# Tuning a nanobody against a DUF1934 protein

Target, a DUF1934 domain-containing protein from unclassified Bacillota: MEFVTDGRLYFRNGAAYVVYEESGVSGMPSGKTVLKVKDDTVRMRRAGGEVNAELYFERGKRFSSTYDTPYGSMGVEVLTNLVENGLDTETGSGKISINYDVSLEGLAEGKNQLTIDIL

Starting nanobody: QVQLQESGGGLVQAGGSLRLSCAASGRTDSINSMAWFRQTPGKEREFVAAINLSSGKTLYADSVKGRLTISRGNAKNTVSLQMNVLKPDDTAVYYCAALNLNIFFEWTYWGQGTQVTVSS

In silico complex, binder last:
Amino acid sequence: MEFVTDGRLYFRNGAAYVVYEESGVSGMPSGKTVLKVKDDTVRMRRAGGEVNAELYFERGKRFSSTYDTPYGSMGVEVLTNLVENGLDTETGSGKISINYDVSLEGLAEGKNQLTIDIL
Amino acid sequence: QVQLQESGGGLVQAGGSLRLSCAASGRTDSINSMAWFRQTPGKEREFVAAINLSSGKTLYADSVKGRLTISRGNAKNTVSLQMNVLKPDDTAVYYCAALNLNIFFEWTYWGQGTQVTVSS
Repeated sequence: MEFVTDGRLYFRNGAAYVVYEESGVSGMPSGKTVLKVKDDTVRMRRAGGEVNAELYFERGKRFSSTYDTPYGSMGVEVLTNLVENGLDTETGSGKISINYDVSLEGLAEGKNQLTIDIL
Repeated sequence: QVQLQESGGGLVQAGGSLRLSCAASGRTDSINSMAWFRQTPGKEREFVAAINLSSGKTLYADSVKGRLTISRGNAKNTVSLQMNVLKPDDTAVYYCAALNLNIFFEWTYWGQGTQVTVSS
């Protein structure tokens, strides 16, 4: 699945913040997403739509959280296989890649890769 | 890029049975799980049942356990909901939904719904 939108990029306290919104009109989930990227870690927060969630990605680490949905709270587990922070702080461009295993209460599970291209 | 089509709704007497079916078409290779939701007028949409298409693992709302059964259909990316011992309270529009594996696990695709009416 590929999604293109306008976003904002901020650098603060040794971290990069990527902020974007999704409308849900194109079949994508709606809401506001904030990524905090520091070194080779990513914290990702989603709010303002149907789902409210926070995820943390660091190579070799397991992260457990809950997703709040209109249909109830669901447990999520993420095991991060790899985080590649290719963001160039001088140009404000680059690619961030996250490879992870995920489980949502056994309903959805598998391997996934998230790639964010900042142009 | 995924279309969901429900079928099998209708009118049935209390105590009767009905089988709903839903087929996914389009770019279905990313669909991980499918589910049934239902909604009565003036109430919020309610989760009924879900099934992981790969593993066959199921999840049910407490209100329907033992009476409603979700299963994978014979055709690829098809699910059905077997509804037994139907009650007037089961009257609702039943929606099929599909979940692809994405970062936030939102039910991205929804069908148009099929009406189930249970008369006493």

The site combines target strands, bearing Met44, Arg46, Tyr67 and Leu107, with loop residues such as Tyr71. The nanobody's CDR3 loop covers the strand residues, while CDR1 and CDR2 gather around the target's Gly106 to Ala108.

Every structure and effect here is a model's prediction, plausible but untested by experiment. Residues are numbered sequentially along each chain, not by an antibody scheme. Each mutant is made from the current lead, the best nanobody so far, and compared with it.

## CDR2 and its neighbours

Problem: What does S33A + S55T + K57F, spanning CDR1 and CDR2, do to the starting design?

Solution: Computed binding goes up, and this mutant becomes the current lead. Binder position 33 trades a hydrogen bond to the target's Leu107 backbone for packing against that residue. Phe57 rests on target Gly106, as lysine did, and Thr55 grazes it. The binder's Asn52 and Leu101 gain hydrogen bonds to target Gly106 and Asn112, respectively. Exposed glycine backbone may suit a flat ring, but no mutation is tested alone.

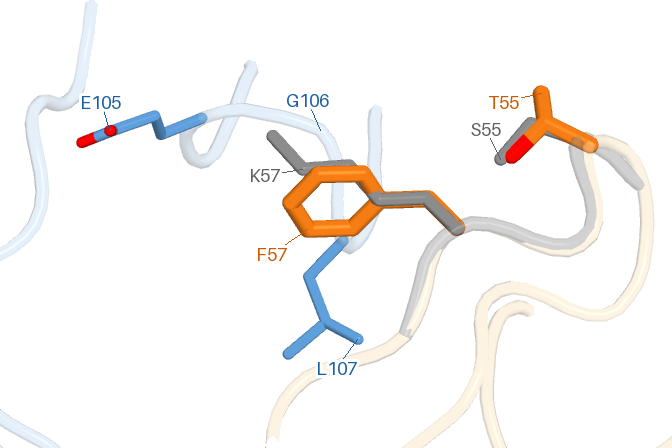
K57F and S55T near target Gly106 and Leu107, with the old binder overlaid on the new pose, old side chains gray, new ones orange and target residues blue. Throughout, dashed lines are the polar contacts of just the one model drawn; the description keeps to bonds found in a majority of the models.

Problem: How does I51L + L99G, in CDR2 and CDR3, fare?

Solution: Computed binding drops sharply, with no reliable pose. The original residues only brush target Leu107 and Ala108, so contacts explain little. They may instead support the binder's loops, which glycine could loosen.

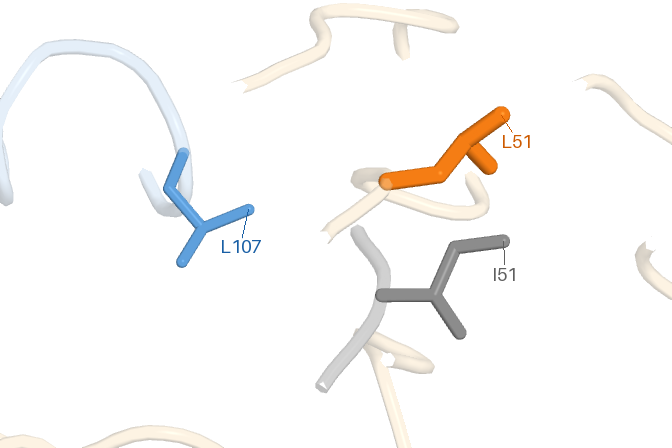
I51L beside target Leu107.

Problem: What follows from N52I + F57H in CDR2?

Solution: The pair is predicted to destabilize the complex greatly, and the pose is uncertain. Binder Asn52 hydrogen-bonds to the backbone of target Gly106 and Leu107, which an isoleucine side chain cannot do. Histidine also makes the ring over Gly106 more polar.

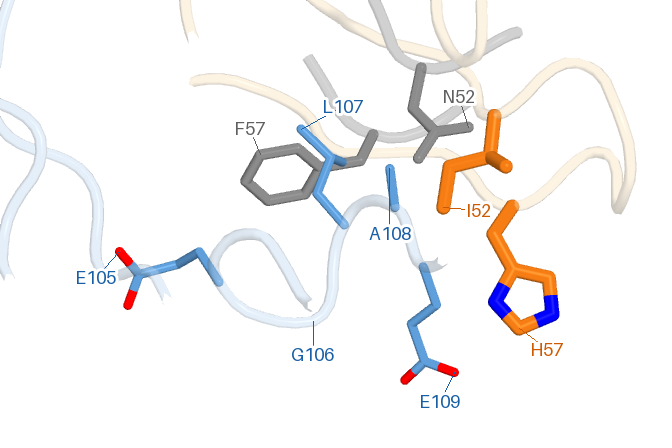
N52I and F57H along target Glu105 to Glu109.

## Around CDR3 position 101

Problem: What happens with L101K + W107F in CDR3?

Solution: Computed binding holds about steady, so the current lead stays. Binder Leu101 packs against target Val102, Glu109 and Gly110 and bonds through its backbone to Asn112, whereas lysine merely skims Met1. Binder Trp107 lies on target Tyr71 and Leu107, while phenylalanine just reaches Tyr71. The contacts do not explain why these losses cost so little.

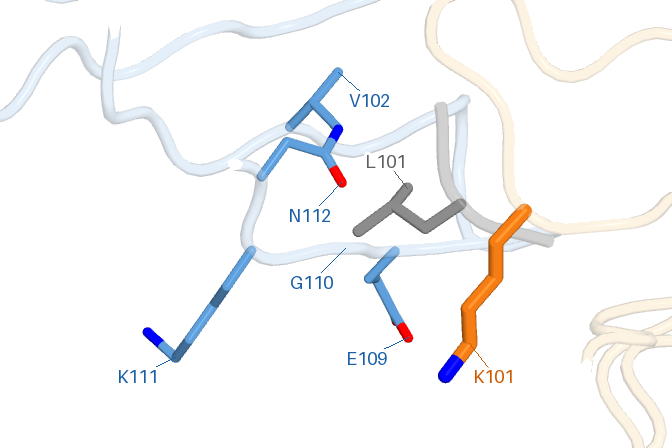
L101K near target Val102, Glu109 and Asn112.

Problem: And L59T + L101R, in CDR2 and CDR3?

Solution: Predicted stability is essentially unchanged, and neither mutation is kept. Thr59 gives up leucine's packing on target Tyr71, Met74 and Leu107, and Arg101 finds no lasting partner. The pose shifts, bringing binder Phe104 onto target Val51 and Trp110 onto target Tyr71, which may compensate.

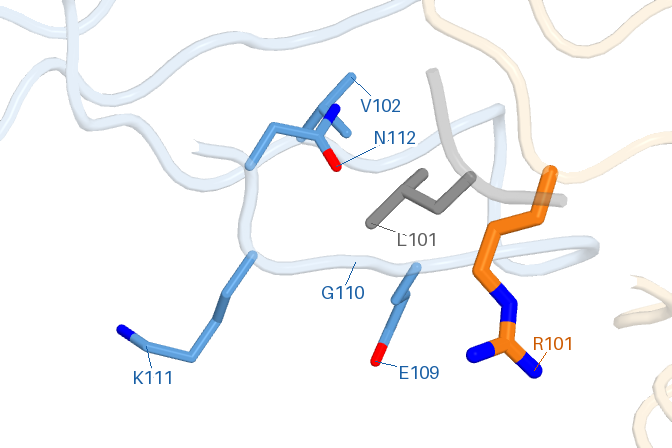
L101R near target Val102, Glu109 and Gly110.

Problem: Where does A50N + L101F, in the same two loops, take the design?

Solution: Computed binding goes down, without a dependable pose. Binder Ala50 sits against target Leu107, where a larger, polar asparagine may fit badly. Position 101 has tolerated long, flexible side chains, but a rigid ring could also be at fault.

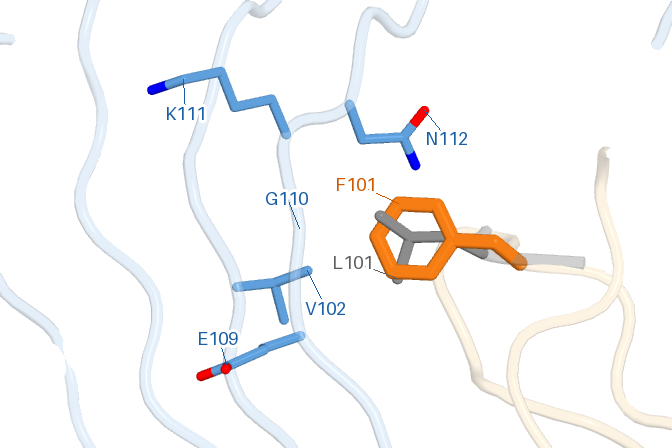
L101F near target Val102, Gly110 and Asn112.

## The CDR3 tip and its supporting contacts

Problem: What is the effect of F104Y + F105R at the CDR3 tip?

Solution: This mutant is predicted to destabilize the complex and cannot be placed confidently. Binder Phe104 packs on target Met44 and Arg46, and Phe105 on a largely nonpolar patch including Tyr67, Val102 and Leu104. Putting arginine's charge there seems the likelier problem.

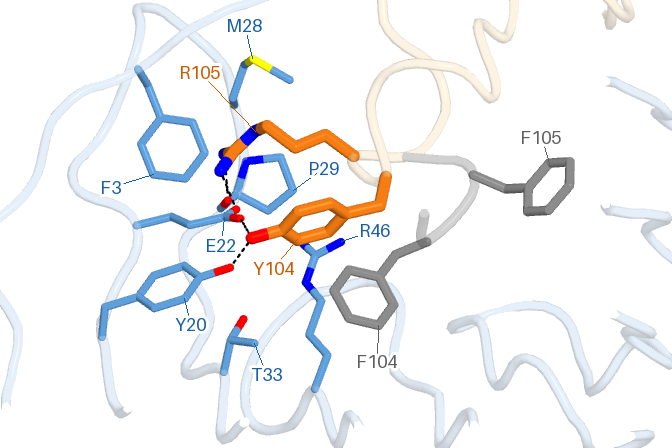
F104Y and F105R, with target Tyr20, Glu22, Met28 and Arg46.

Problem: What about N52D + L59Y + F105L, across CDR2 and CDR3?

Solution: Computed binding falls steeply, leaving no trustworthy pose. Unlike asparagine, aspartate cannot donate a side-chain hydrogen bond to the target backbone at Gly106 and Leu107. Tyrosine may also crowd target Leu107, and leucine replaces the ring on target Tyr67.

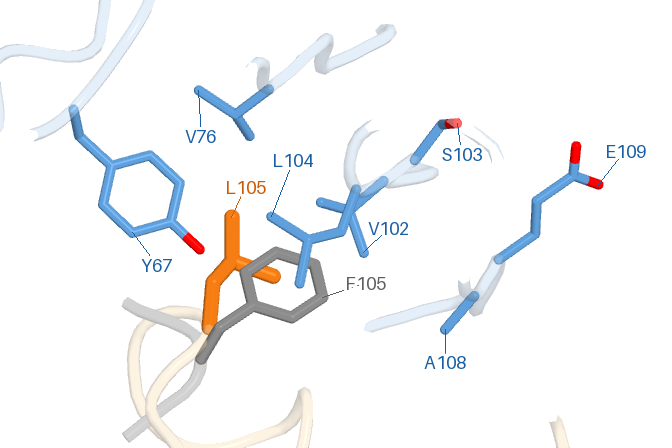
F105L near target Tyr67, Val102 and Leu104.

Problem: How does F104Y + E106W, both at the tip, compare?

Solution: It is predicted to stabilize the complex and becomes the current lead. Tyr104 still packs on target Arg46, exchanges Met44 for Met28 and Pro29, and hydrogen-bonds to Tyr20 and Glu22. Trp106 forfeits glutamate's salt bridge to target Arg46 but retains Pro29 and Val51 and adds Glu50. The new hydroxyl's bonds plausibly help offset the lost charge pair.

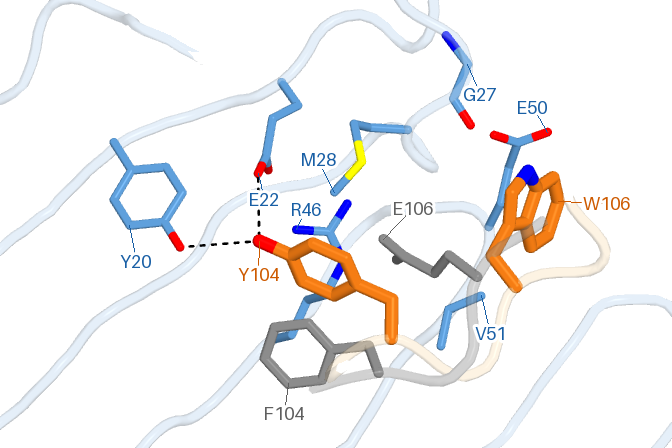
F104Y and E106W among target Tyr20, Glu22, Arg46 and Val51.

Problem: What comes of L59V + F105I, in CDR2 and CDR3?

Solution: Down goes computed binding. The shorter Val59 no longer reaches target Leu107. Ile105 keeps target Tyr67 and Val102 and gains Tyr100, but loses Val76 and Leu104. Binder Asn52 also loses hydrogen bonds to target Gly106 and Glu109, suggesting a looser CDR2 grip.

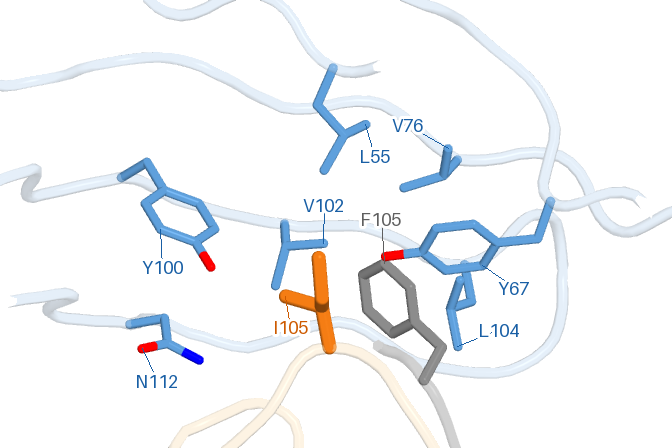
F105I among target Tyr67, Val76, Tyr100 and Val102.

Problem: What if another CDR3 mutation joins them, giving L59V + F105I + T108D?

Solution: This too is predicted to destabilize the complex. Val59 again misses target Leu107, and Ile105 holds only Tyr67 and Leu104. Asp108, replacing a threonine without a steady partner, grazes target Met1 and does not rescue the pair.

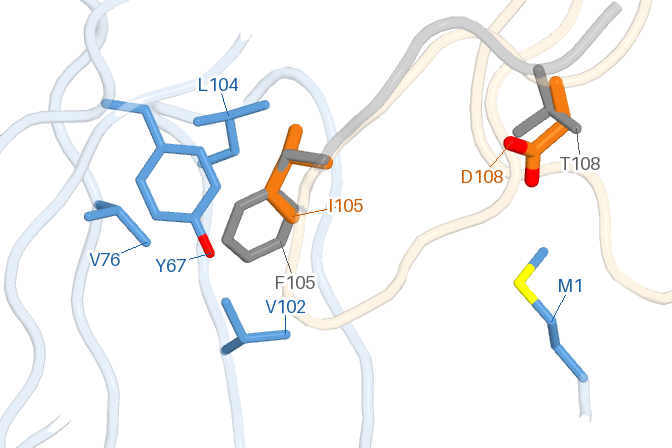
F105I and T108D with target Met1, Tyr67 and Leu104.

Problem: What do L59H + F105Y produce?

Solution: Computed binding goes down heavily, and the pose is unresolved. Both mutations introduce polar groups where the binder met nonpolar surface, at target Leu107 and around Val76 and Val102. Burying them may be costly.

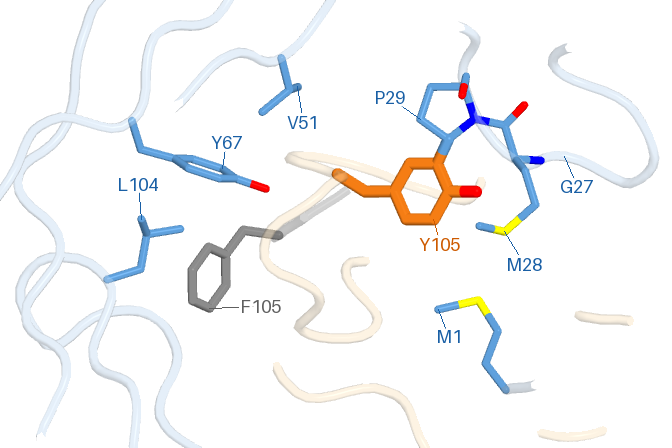
F105Y with target Met28, Pro29, Tyr67 and Leu104.

Problem: How does CDR3 respond to N100T + F105I + W106P?

Solution: Computed binding rises, making this the current lead. Ile105 now lies on target Pro29, while Pro106 leaves tryptophan's site around Pro29 and Val51 for Tyr67 and Met74. Thr100 lightly meets target Leu104, where asparagine had no steady contact, and binder Leu99 gains target Met74 and Leu104. Proline may reshape the loop, giving isoleucine a different job than in the earlier F105I mutants.

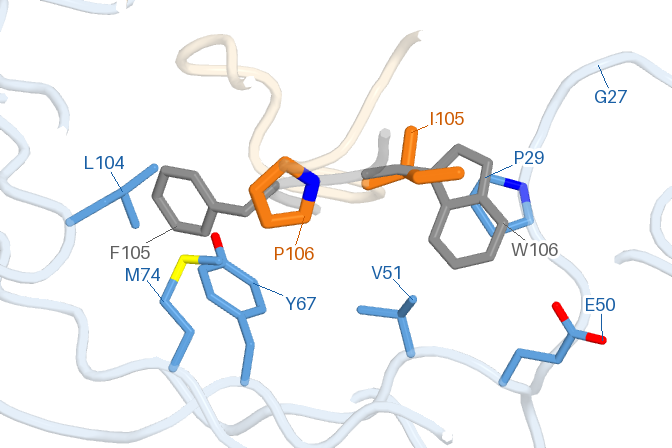
W106P and F105I with target Pro29, Val51, Tyr67 and Met74.

Problem: What results from F57K + Y104F + I105P, in CDR2 and CDR3?

Solution: The trio is predicted to destabilize the complex severely. Lys57 loses the ring's packing on target Gly106 and Leu107. Phe104 cannot hydrogen-bond to target Tyr20 and moves toward target Leu35 and Leu114, while Pro105 leaves Pro29 for Met28, Met44 and Tyr67. The pose shifts, and CDR1 contacts with target Leu107 and Ala108 disappear.

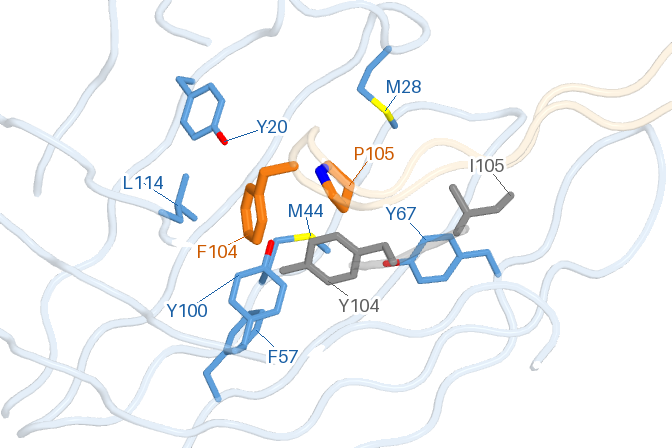
Y104F and I105P near target Tyr20, Met44 and Tyr67, with the old binder overlaid on the new pose.

Problem: And F57S + N102V + Y104D, in the same loops?

Solution: A large fall in computed binding follows. Ser57 scarcely reaches target Gly106, and Val102 touches target Met1 as asparagine did. Asp104 hydrogen-bonds to target Tyr67 and Tyr100 but abandons Tyr20, Met28, Pro29, Met44 and Arg46. Small polar residues apparently cannot replace both rings.

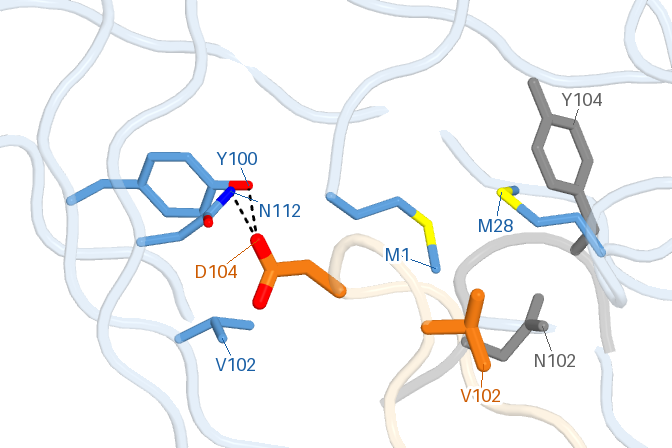
Y104D and N102V near target Met1, Met28 and Tyr100, with the old binder overlaid on the new pose.

## CDR1 and the length of CDR3

Problem: What does N32K + T108D, in CDR1 and CDR3, do?

Solution: The pair is predicted to stabilize the complex and becomes the current lead. Lys32 packs on target Ala108, as asparagine did, and Asp108 now skims target Ser26 and Gly27. Binder Ile103, Tyr104 and Ile105 gain packing on target Tyr100, Tyr20 and Val51, respectively, although Tyr104 loses Pro29. Neither new charge forms a salt bridge, so the benefit may be indirect.

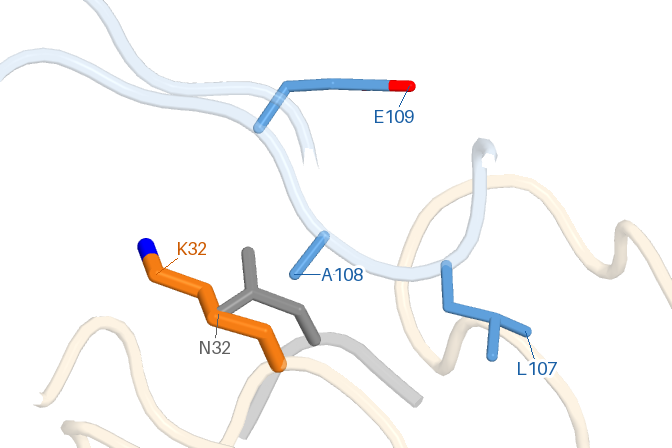
N32K beside target Leu107, Ala108 and Glu109.

Problem: What happens when I103V + I105A trims CDR3?

Solution: Computed binding barely moves, and the current lead stands. Val103 keeps target Met44 and the backbone bond to Tyr67, exchanging target Leu55, Phe57 and Tyr100 for Leu114. Ala105 keeps target Pro29 but loses Val51. New binder hydrogen bonds to the target's Gly27 backbone may balance the lost packing.

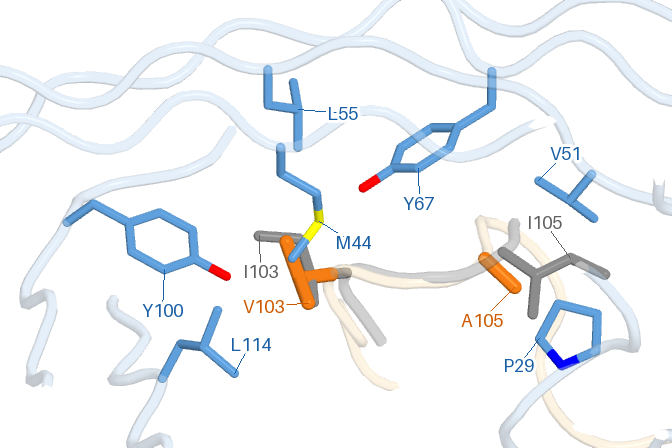
I103V and I105A among target Pro29, Met44, Val51 and Tyr67.

## The whole interface

The best design carries N32K + S33A + S55T + K57F + N100T + F104Y + F105I + E106P + T108D. Its computed binding is far above the start's, and its interface is modelled confidently.

Final nanobody: QVQLQESGGGLVQAGGSLRLSCAASGRTDSIKAMAWFRQTPGKEREFVAAINLSTGFTLYADSVKGRLTISRGNAKNTVSLQMNVLKPDDTAVYYCAALTLNIYIPWDYWGQGTQVTVSS

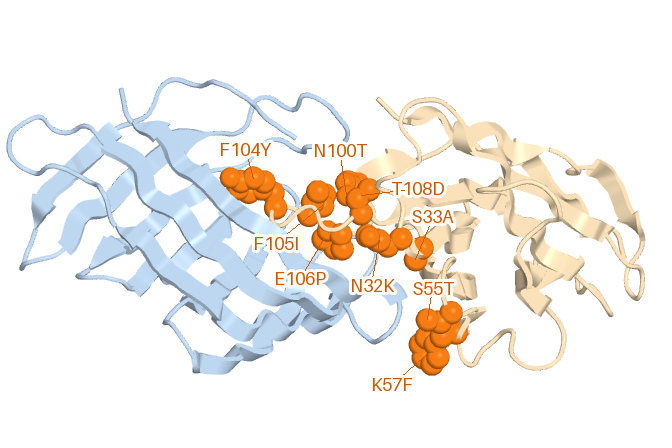
The final complex, target pale blue and binder pale orange, with side chains that differ from the start as orange spheres.

Around target Gly106 and Leu107, the predictions favor small binder residues at 33 and 50, a hydrogen-bonding Asn52, an aromatic Phe57 and a nonpolar Leu59. In CDR3, they favor an aliphatic residue at 103 against target Met44, Tyr104 bonding to target Tyr20, and Pro106 on target Tyr67 and Met74, with a nonpolar residue at 105 on target Pro29. Binder Trp107 and framework Phe37 and Trp110 cover target Tyr71, while position 101 appears more forgiving.

Since mutations always came in groups, these preferences are inferences. The predictions argue against replacing Asn52, removing the rings at 57 and 104 together, putting glycine at 99, or placing polar groups against the target's nonpolar patches.